Substitutions in a minibinder against the HicA toxin

The target is HicA, the toxin of a bacterial toxin-antitoxin system.

Target sequence: MRRKYKKTLELIFSRPVSGNVNWSDVVSLLKALGAEVDESRKGSRVGILLNGNVIIQHKPHPSPNMDKGAVESLRNFLIYCGVGL

Starting binder sequence: SLAELEAVLERKSQKLRRQARELLKIIAEIPDDKEKIREEIAKFERQFKAGYNDARAYLRRNAPTEDVFKNQLEDFEDLGEFYLEVAYRPLQ

In silico complex, binder last:
Amino acid sequence: MRRKYKKTLELIFSRPVSGNVNWSDVVSLLKALGAEVDESRKGSRVGILLNGNVIIQHKPHPSPNMDKGAVESLRNFLIYCGVGL
Amino acid sequence: SLAELEAVLERKSQKLRRQARELLKIIAEIPDDKEKIREEIAKFERQFKAGYNDARAYLRRNAPTEDVFKNQLEDFEDLGEFYLEVAYRPLQ
């Protein structure tokens, strides 16, 4: 796994929850993990399929960074998918 | 509170995810049995409809604003719809 993806993954798993998790970096990480990322859904919704599991996330706006609740939800999703540090 | 409402919706979404994962697992084991795949999708569609109606009823009683009601319900709906899109792939 490239250093940039590992840094993004570490930030998602940081304690306390980080407010500095960049959405574009998350999308890049997810694709590197083999996820399908569908940004064509209604409104700001993004569908993520990884290892047979789906989560709906919202692209942050106007901030490029995910809110802390979304980061927690993403971390729990990654754990459920068998992804960890 | 909004946090409590979001936690309840997350539990309802997790139930739907478990149901959908079982569907996708079954489909992956029988990729050429289109009749069985259709039967399993129909079962999930009934589960999804039940989950949607349950989520809607909860949100109707508990959502503090129309925006919260709409956003939470649409998130649940899109979750199920995306799973259905994936499940239909062997039938395309």

All structures and binding changes described here are computed predictions, not measurements.

The first mutant carries L79F. Verdict: a predicted loss. Binder L79, on helix 3, rests against V54 and I56 in a strand of the target. Phenylalanine is larger yet only grazes them, which suggests that the rigid ring fits less well here than leucine. A new hydrogen bond from binder Y83 to the backbone of target G52 does not make up the difference, and the starting design remains the parent sequence.

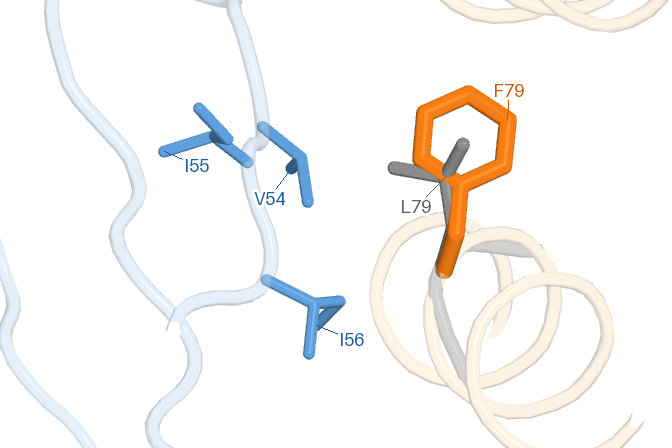
L79F beside target V54, I55 and I56, with the old side chain in gray, the new one in orange and the target's residues in blue. Dashes in these pictures mark polar contacts in a single prediction; the description keeps to bonds found in a majority of the models.

If the binder acquires I30N and V86I together, the complex is predicted to be more stable. Binder position 30 lies in a loop and has no lasting contact with the target before or after. At position 86, on helix 3, both valine and isoleucine lean on target L49. The extra carbon may cover that leucine better, but neither substitution is tested alone, so neither can take the credit. Both enter the parent sequence.

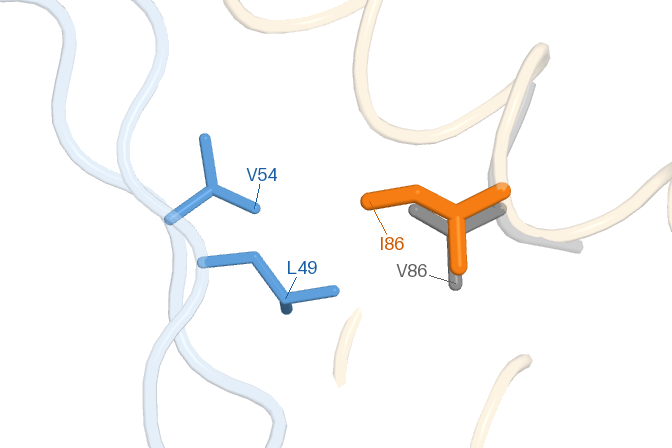
V86I beside target L49 and V54.

The modelled interaction of the Y83F mutant loses a great deal of strength against the parent sequence. Binder Y83, on helix 3, lies against target V54 and hydrogen bonds to its backbone. Phenylalanine keeps the nonpolar contact but has no hydroxyl, and the bond disappears. A bulky ring beside the target's backbone may be costly when it offers that backbone no polar partner. The substitution is dropped.

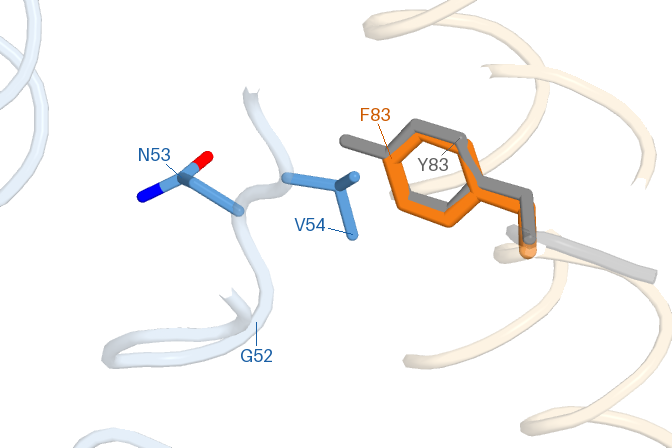
Y83F beside target G52, N53 and V54.

Next is F82Q, and the verdict is a large predicted loss. From helix 3, binder F82 spreads across target R41, G47, I48, L49 and V54. Glutamine reaches only R41 and V54. Nearby, binder D78 stops packing against target R41, and binder L79 loses target I56. A flexible polar side chain seems a poor replacement for a flat ring on this largely nonpolar patch, and F82 stays.

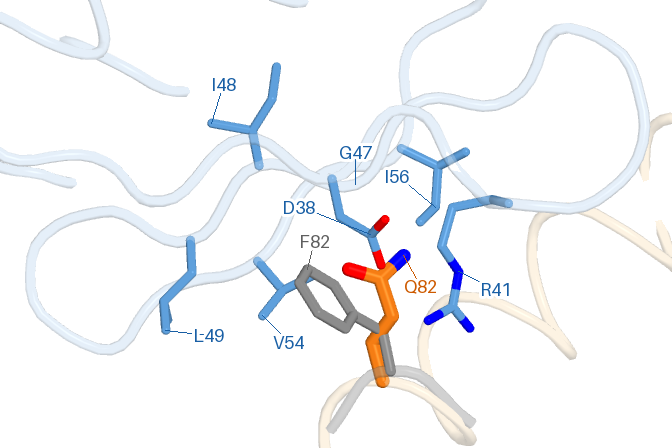
F82Q among target D38, R41, G47, I48, L49, V54 and I56.

With D75Y in the binder, the complex is expected to be far less stable. Binder D75, on helix 3, forms a salt bridge with target R45 and both touches and hydrogen bonds to target H58. Tyrosine gives these up for contact with target I56, which binder L79 loses. Although binder D78 picks up a salt bridge to R45, the site appears to need a compact polar residue at position 75. The parent sequence is unchanged.

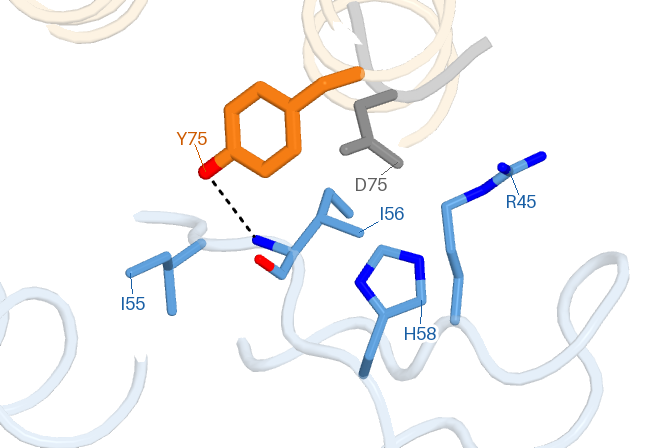
D75Y beside target R45, I55, I56 and H58.

The D78A mutant gains predicted binding strength over the parent sequence. Binder D78, on helix 3, touches target R41, R45 and I56 and forms a salt bridge with R41. Alanine retains only the I56 contact, so the contacts alone do not explain the gain. One possibility is that stripping water from a carboxylate next to isoleucine costs more than the salt bridge returns. Alanine also favors a helix more than aspartate does. D78A is carried forward.

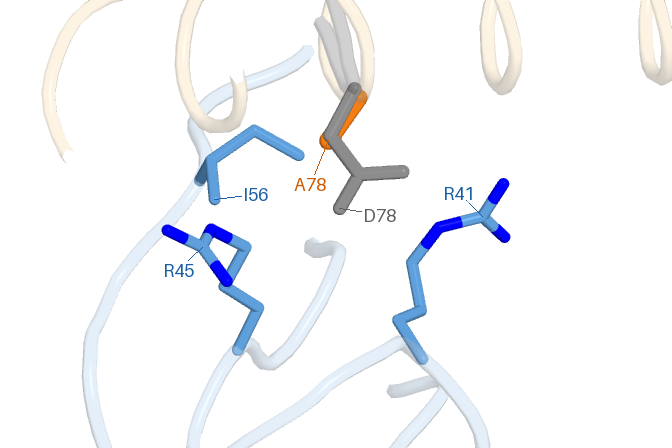
D78A beside target R41, R45 and I56.

For E74Y, the computed verdict is neutral. Binder E74, on helix 3, makes salt bridges with K42, in a target loop, and with target R45. Tyrosine lies against the same two side chains without pairing with their charges. Either that contact compensates or the salt bridges contribute little. The parent sequence keeps E74.

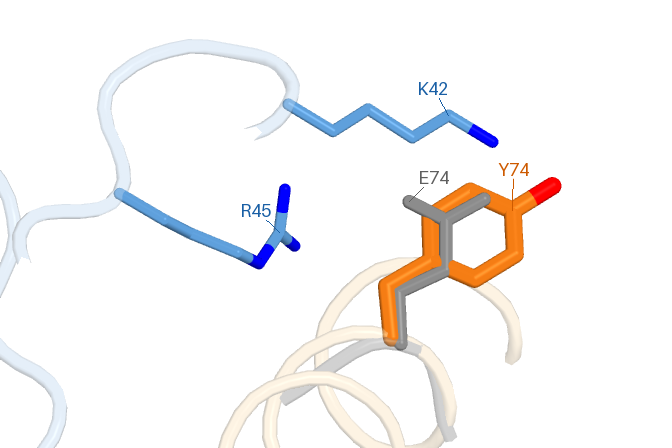
E74Y beside target K42 and R45.

Should the binder take on F82W, the modelled complex becomes much less stable. Tryptophan still meets target R41, L49 and V54 and adds target D38, but it loses the contacts that phenylalanine makes with target G47 and I48. Glycine has no side chain, so G47 probably leaves a shallow hollow that admits a single ring more readily than a double one. F82 is retained.

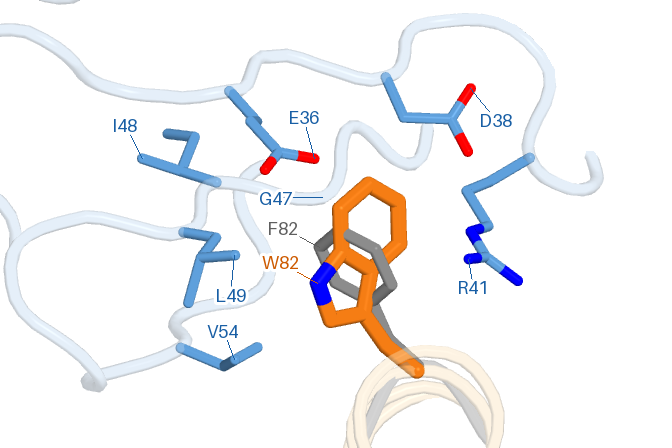
F82W among target E36, D38, R41, G47, I48, L49 and V54.

The mutant combining F82S and I86Y makes a weaker predicted interaction than the parent sequence. Serine hydrogen bonds to target R41 and touches target V54, but lets go of G47, I48 and L49. Tyrosine at binder position 86 meets target L49 as isoleucine does, and binder E74 gains packing against target R45. Losing the ring at 82 is a plausible cause, though the two effects cannot be separated. Neither substitution is kept.

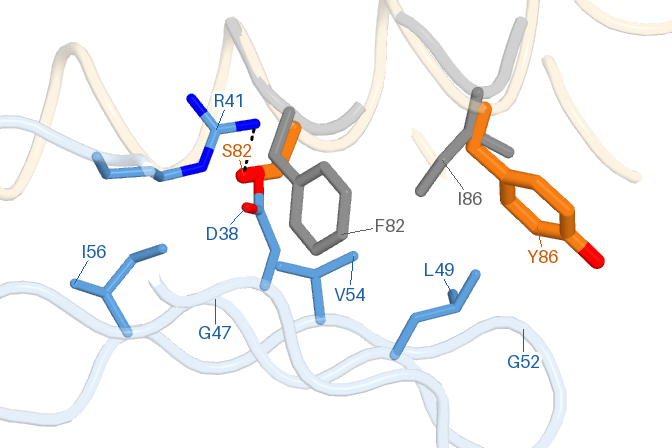
F82S and I86Y among target D38, R41, G47, L49, G52, V54 and I56.

L79F returns, now in a parent sequence containing I30N, V86I and D78A. Verdict: neutral in the prediction. Here binder L79 rests only on target V54, a contact that phenylalanine preserves, while R17 on binder helix 1 gains contact with target Y80. The ring may cost less than before because it now sacrifices no packing, a reminder that a substitution's effect can depend on its background. With nothing gained, L79 stays.

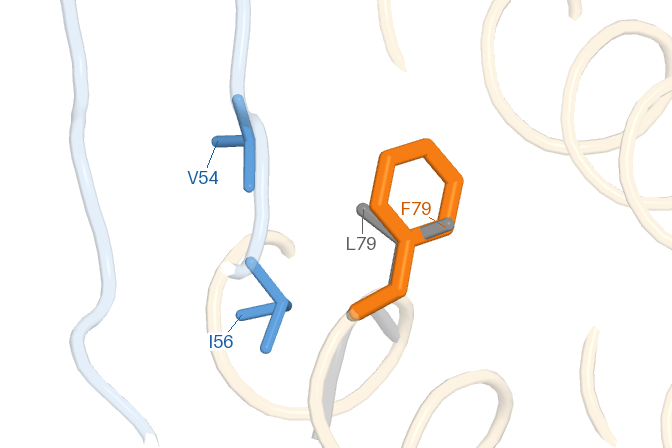
L79F beside target V54 and I56.

Assuming the binder acquires R89K, the complex is predicted to be far less stable. Binder R89, near the end of helix 3, forms a salt bridge with target E36, and so does lysine. The contacts therefore leave the loss unexplained. Arginine's broad guanidinium group can engage a carboxylate through two hydrogen bonds at once, which may matter here. R89 is kept.

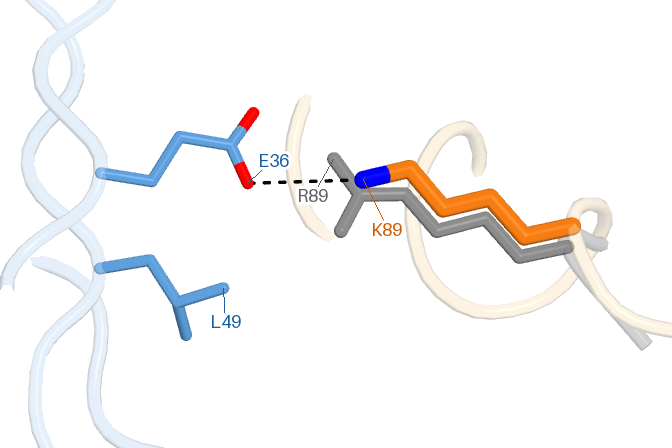
R89K beside target E36 and L49.

The computed interaction of the Y83A mutant is stronger than that of the parent sequence. Alanine gives up tyrosine's contact with target N53 and its hydrogen bond to the backbone of target V54, and only brushes that valine. Other contacts shift as well: binder R17 trades its own bond to the V54 backbone for packing against target V54 and I55, and binder L79 also reaches I55. Removing the ring may let the helices settle more snugly on the strand. That would fit Y83F, which loses the hydrogen bond while keeping the bulk. Y83A joins the parent sequence.

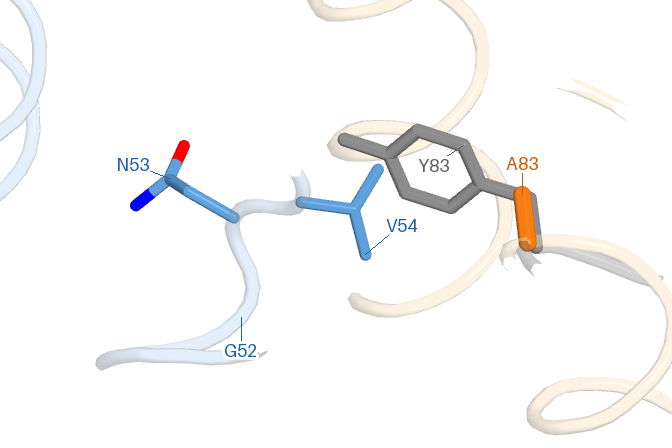
Y83A beside target G52, N53 and V54.

R18Q and F82Y are evaluated together, and the predicted verdict is neutral. Binder position 18, on helix 1, only skims target Y80 with either side chain. Tyrosine at 82 covers the same target residues as phenylalanine, now R41, G47, I48, L49, V54 and I56, so the patch seems to accept an added hydroxyl. Binder R21 gains a hydrogen bond to the backbone of target Y80, with no evident net benefit. Neither substitution is adopted.

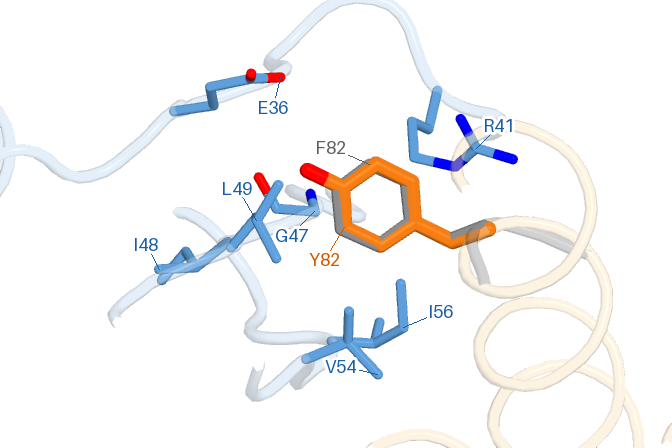
F82Y among target E36, R41, G47, I48, L49, V54 and I56.

With E74D, the complex is expected to be about as stable as before. The shorter acid keeps the salt bridge to target K42 and loses the one to target R45, while binder K70 comes near the similarly charged K42. This tolerance suggests that exact charge pairing at binder position 74 matters little. E74 remains.

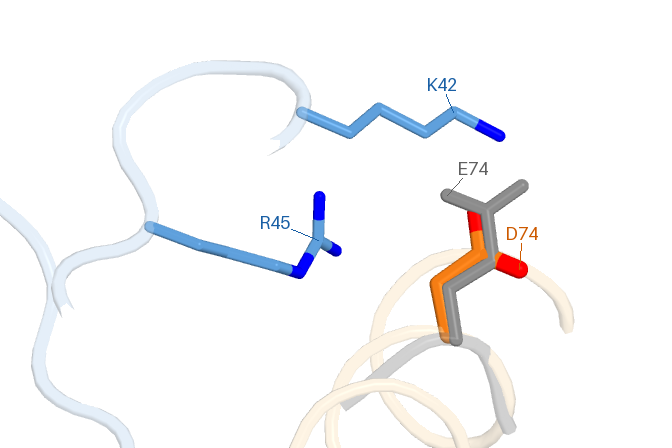
E74D beside target K42 and R45.

The mutant carrying E74G and D75T roughly keeps the predicted strength of the parent sequence. Glycine loses both salt bridges of binder E74 and hardly reaches target R45. Threonine replaces the salt bridge of binder D75 with a hydrogen bond to R45, keeps the bond to target H58, and nestles against target I56 and H58. Unlike tyrosine, it preserves both polar partners, so hydrogen bonding may count for more than charge at 75, although the paired substitutions could offset each other. The parent sequence stands.

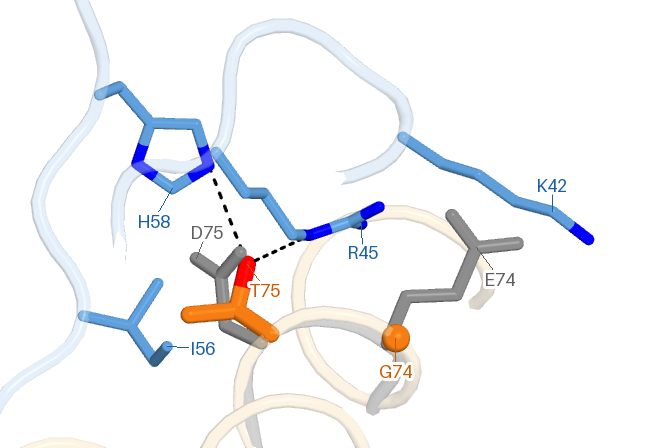
E74G and D75T beside target K42, R45, I56 and H58.

The next substitution is N71Q. Verdict: little predicted change. Binder N71, on helix 3, hydrogen bonds to target R45, whereas the longer glutamine makes only glancing contact. That bond appears dispensable, perhaps because binder E74 and D75 already engage the same arginine. N71 is retained.

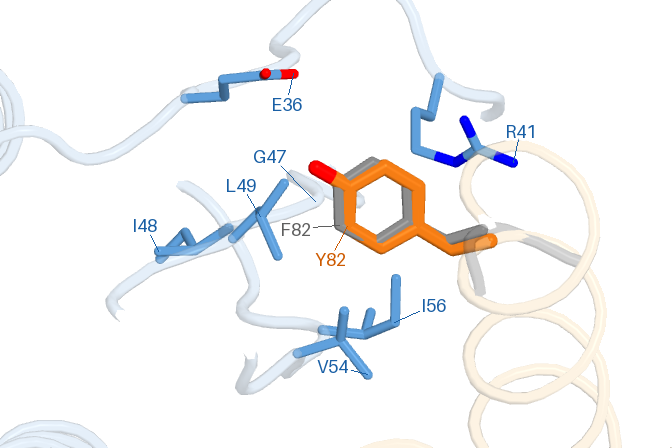
N71Q beside target R45 and H58.

If the binder acquires F82N, the modelled complex is less stable. Phenylalanine's broad packing gives way to faint contacts with target D38, R41, G47, I48, V54 and I56, and none with L49. A new salt bridge between binder E81 and target R41 does not recover the loss. Asparagine is probably too small and polar to cover this surface, and F82 stays.

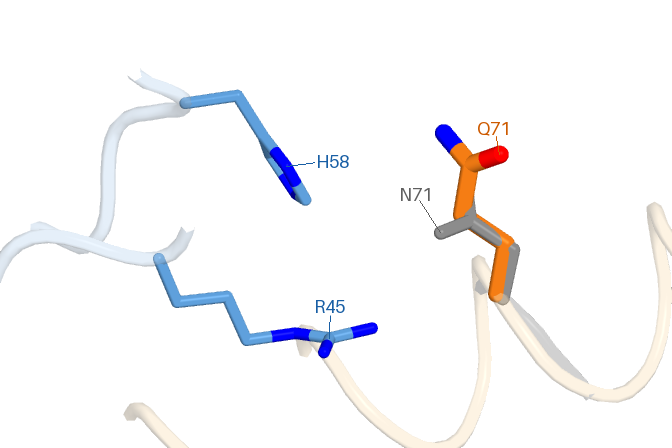
F82N among target D38, R41, G47, I48, V54, I55 and I56.

The mutant with R17A and E74K about matches the parent sequence in computed binding strength. Alanine removes most of the contact between binder R17 and target V54 and I55. Lysine reverses the charge at binder position 74, losing the salt bridges to target K42 and R45 while still lying against R45. Unless the two effects cancel, neither original side chain seems essential. Neither substitution is carried forward.

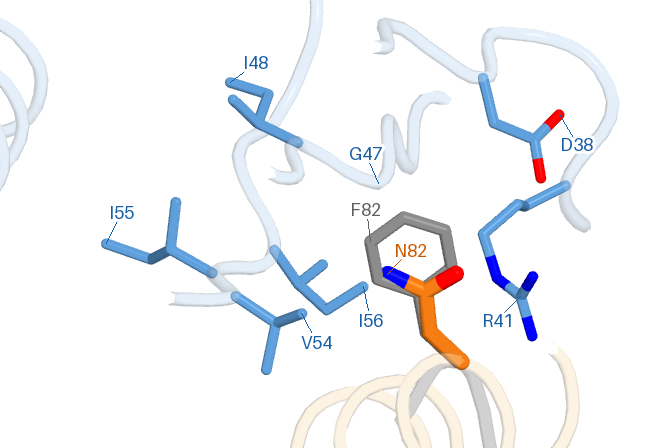
R17A and E74K.

Wait.

I'm sorry, the figure numbering above needs the omitted E74D and F82Y mutant, so the document from the N71Q paragraph onward should read as follows, directly after the E74G and D75T figure.

E74D and F82Y are evaluated together. Verdict: little predicted change. Aspartate loses both salt bridges and only grazes target R45, while tyrosine keeps all of phenylalanine's contacts except target L49. A single aromatic ring again seems sufficient at binder position 82. Neither substitution is kept. This mutant precedes N71Q, F82N and the R17A and E74K pair, whose outcomes are as described above.

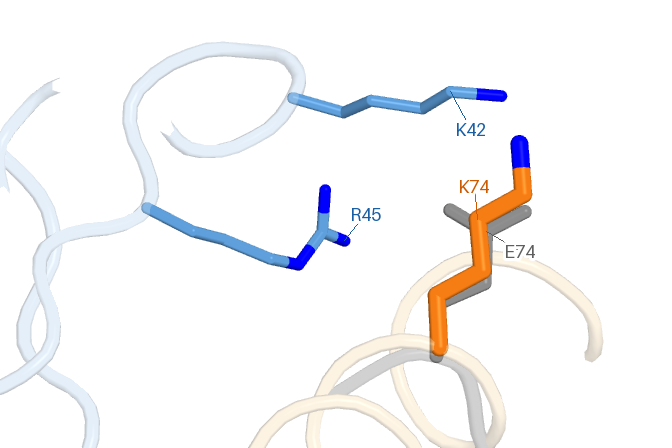
E74K beside target K42 and R45.

The best design carries I30N, D78A, Y83A and V86I, and is predicted to bind far better than the start, with a confidently modelled interface.

Final binder sequence: SLAELEAVLERKSQKLRRQARELLKIIAENPDDKEKIREEIAKFERQFKAGYNDARAYLRRNAPTEDVFKNQLEDFEALGEFALEIAYRPLQ

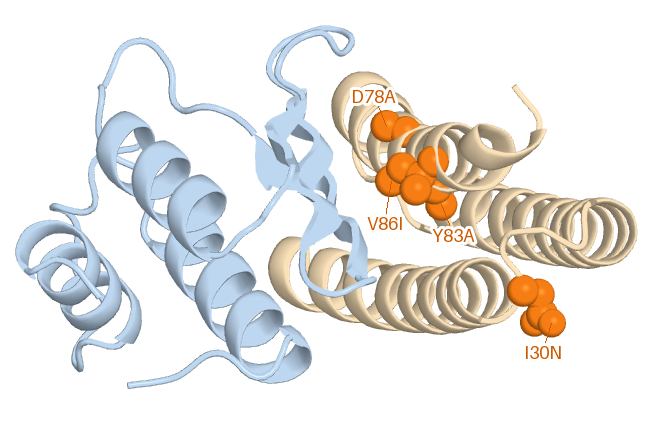
The final complex, with the target in pale blue, the binder in pale orange and the side chains that differ from the start as orange spheres.

The predictions favor a binder that lays helix 3 across the target's strands. Binder position 82 needs a single aromatic ring over target G47 and its neighbors: phenylalanine serves and tyrosine appears tolerated, while tryptophan and smaller polar residues are best avoided. Position 75 calls for a compact hydrogen-bonding side chain facing target R45 and H58, and position 89 for arginine rather than lysine opposite target E36. Leucine at 79 and isoleucine at 86 suit the nonpolar surface. Alanine is favored over aspartate at 78 and over tyrosine at 83, where phenylalanine fares badly. Binder positions 71 and 74 tolerate change, so the predictions do not reward every hydrogen bond or salt bridge that a design can make.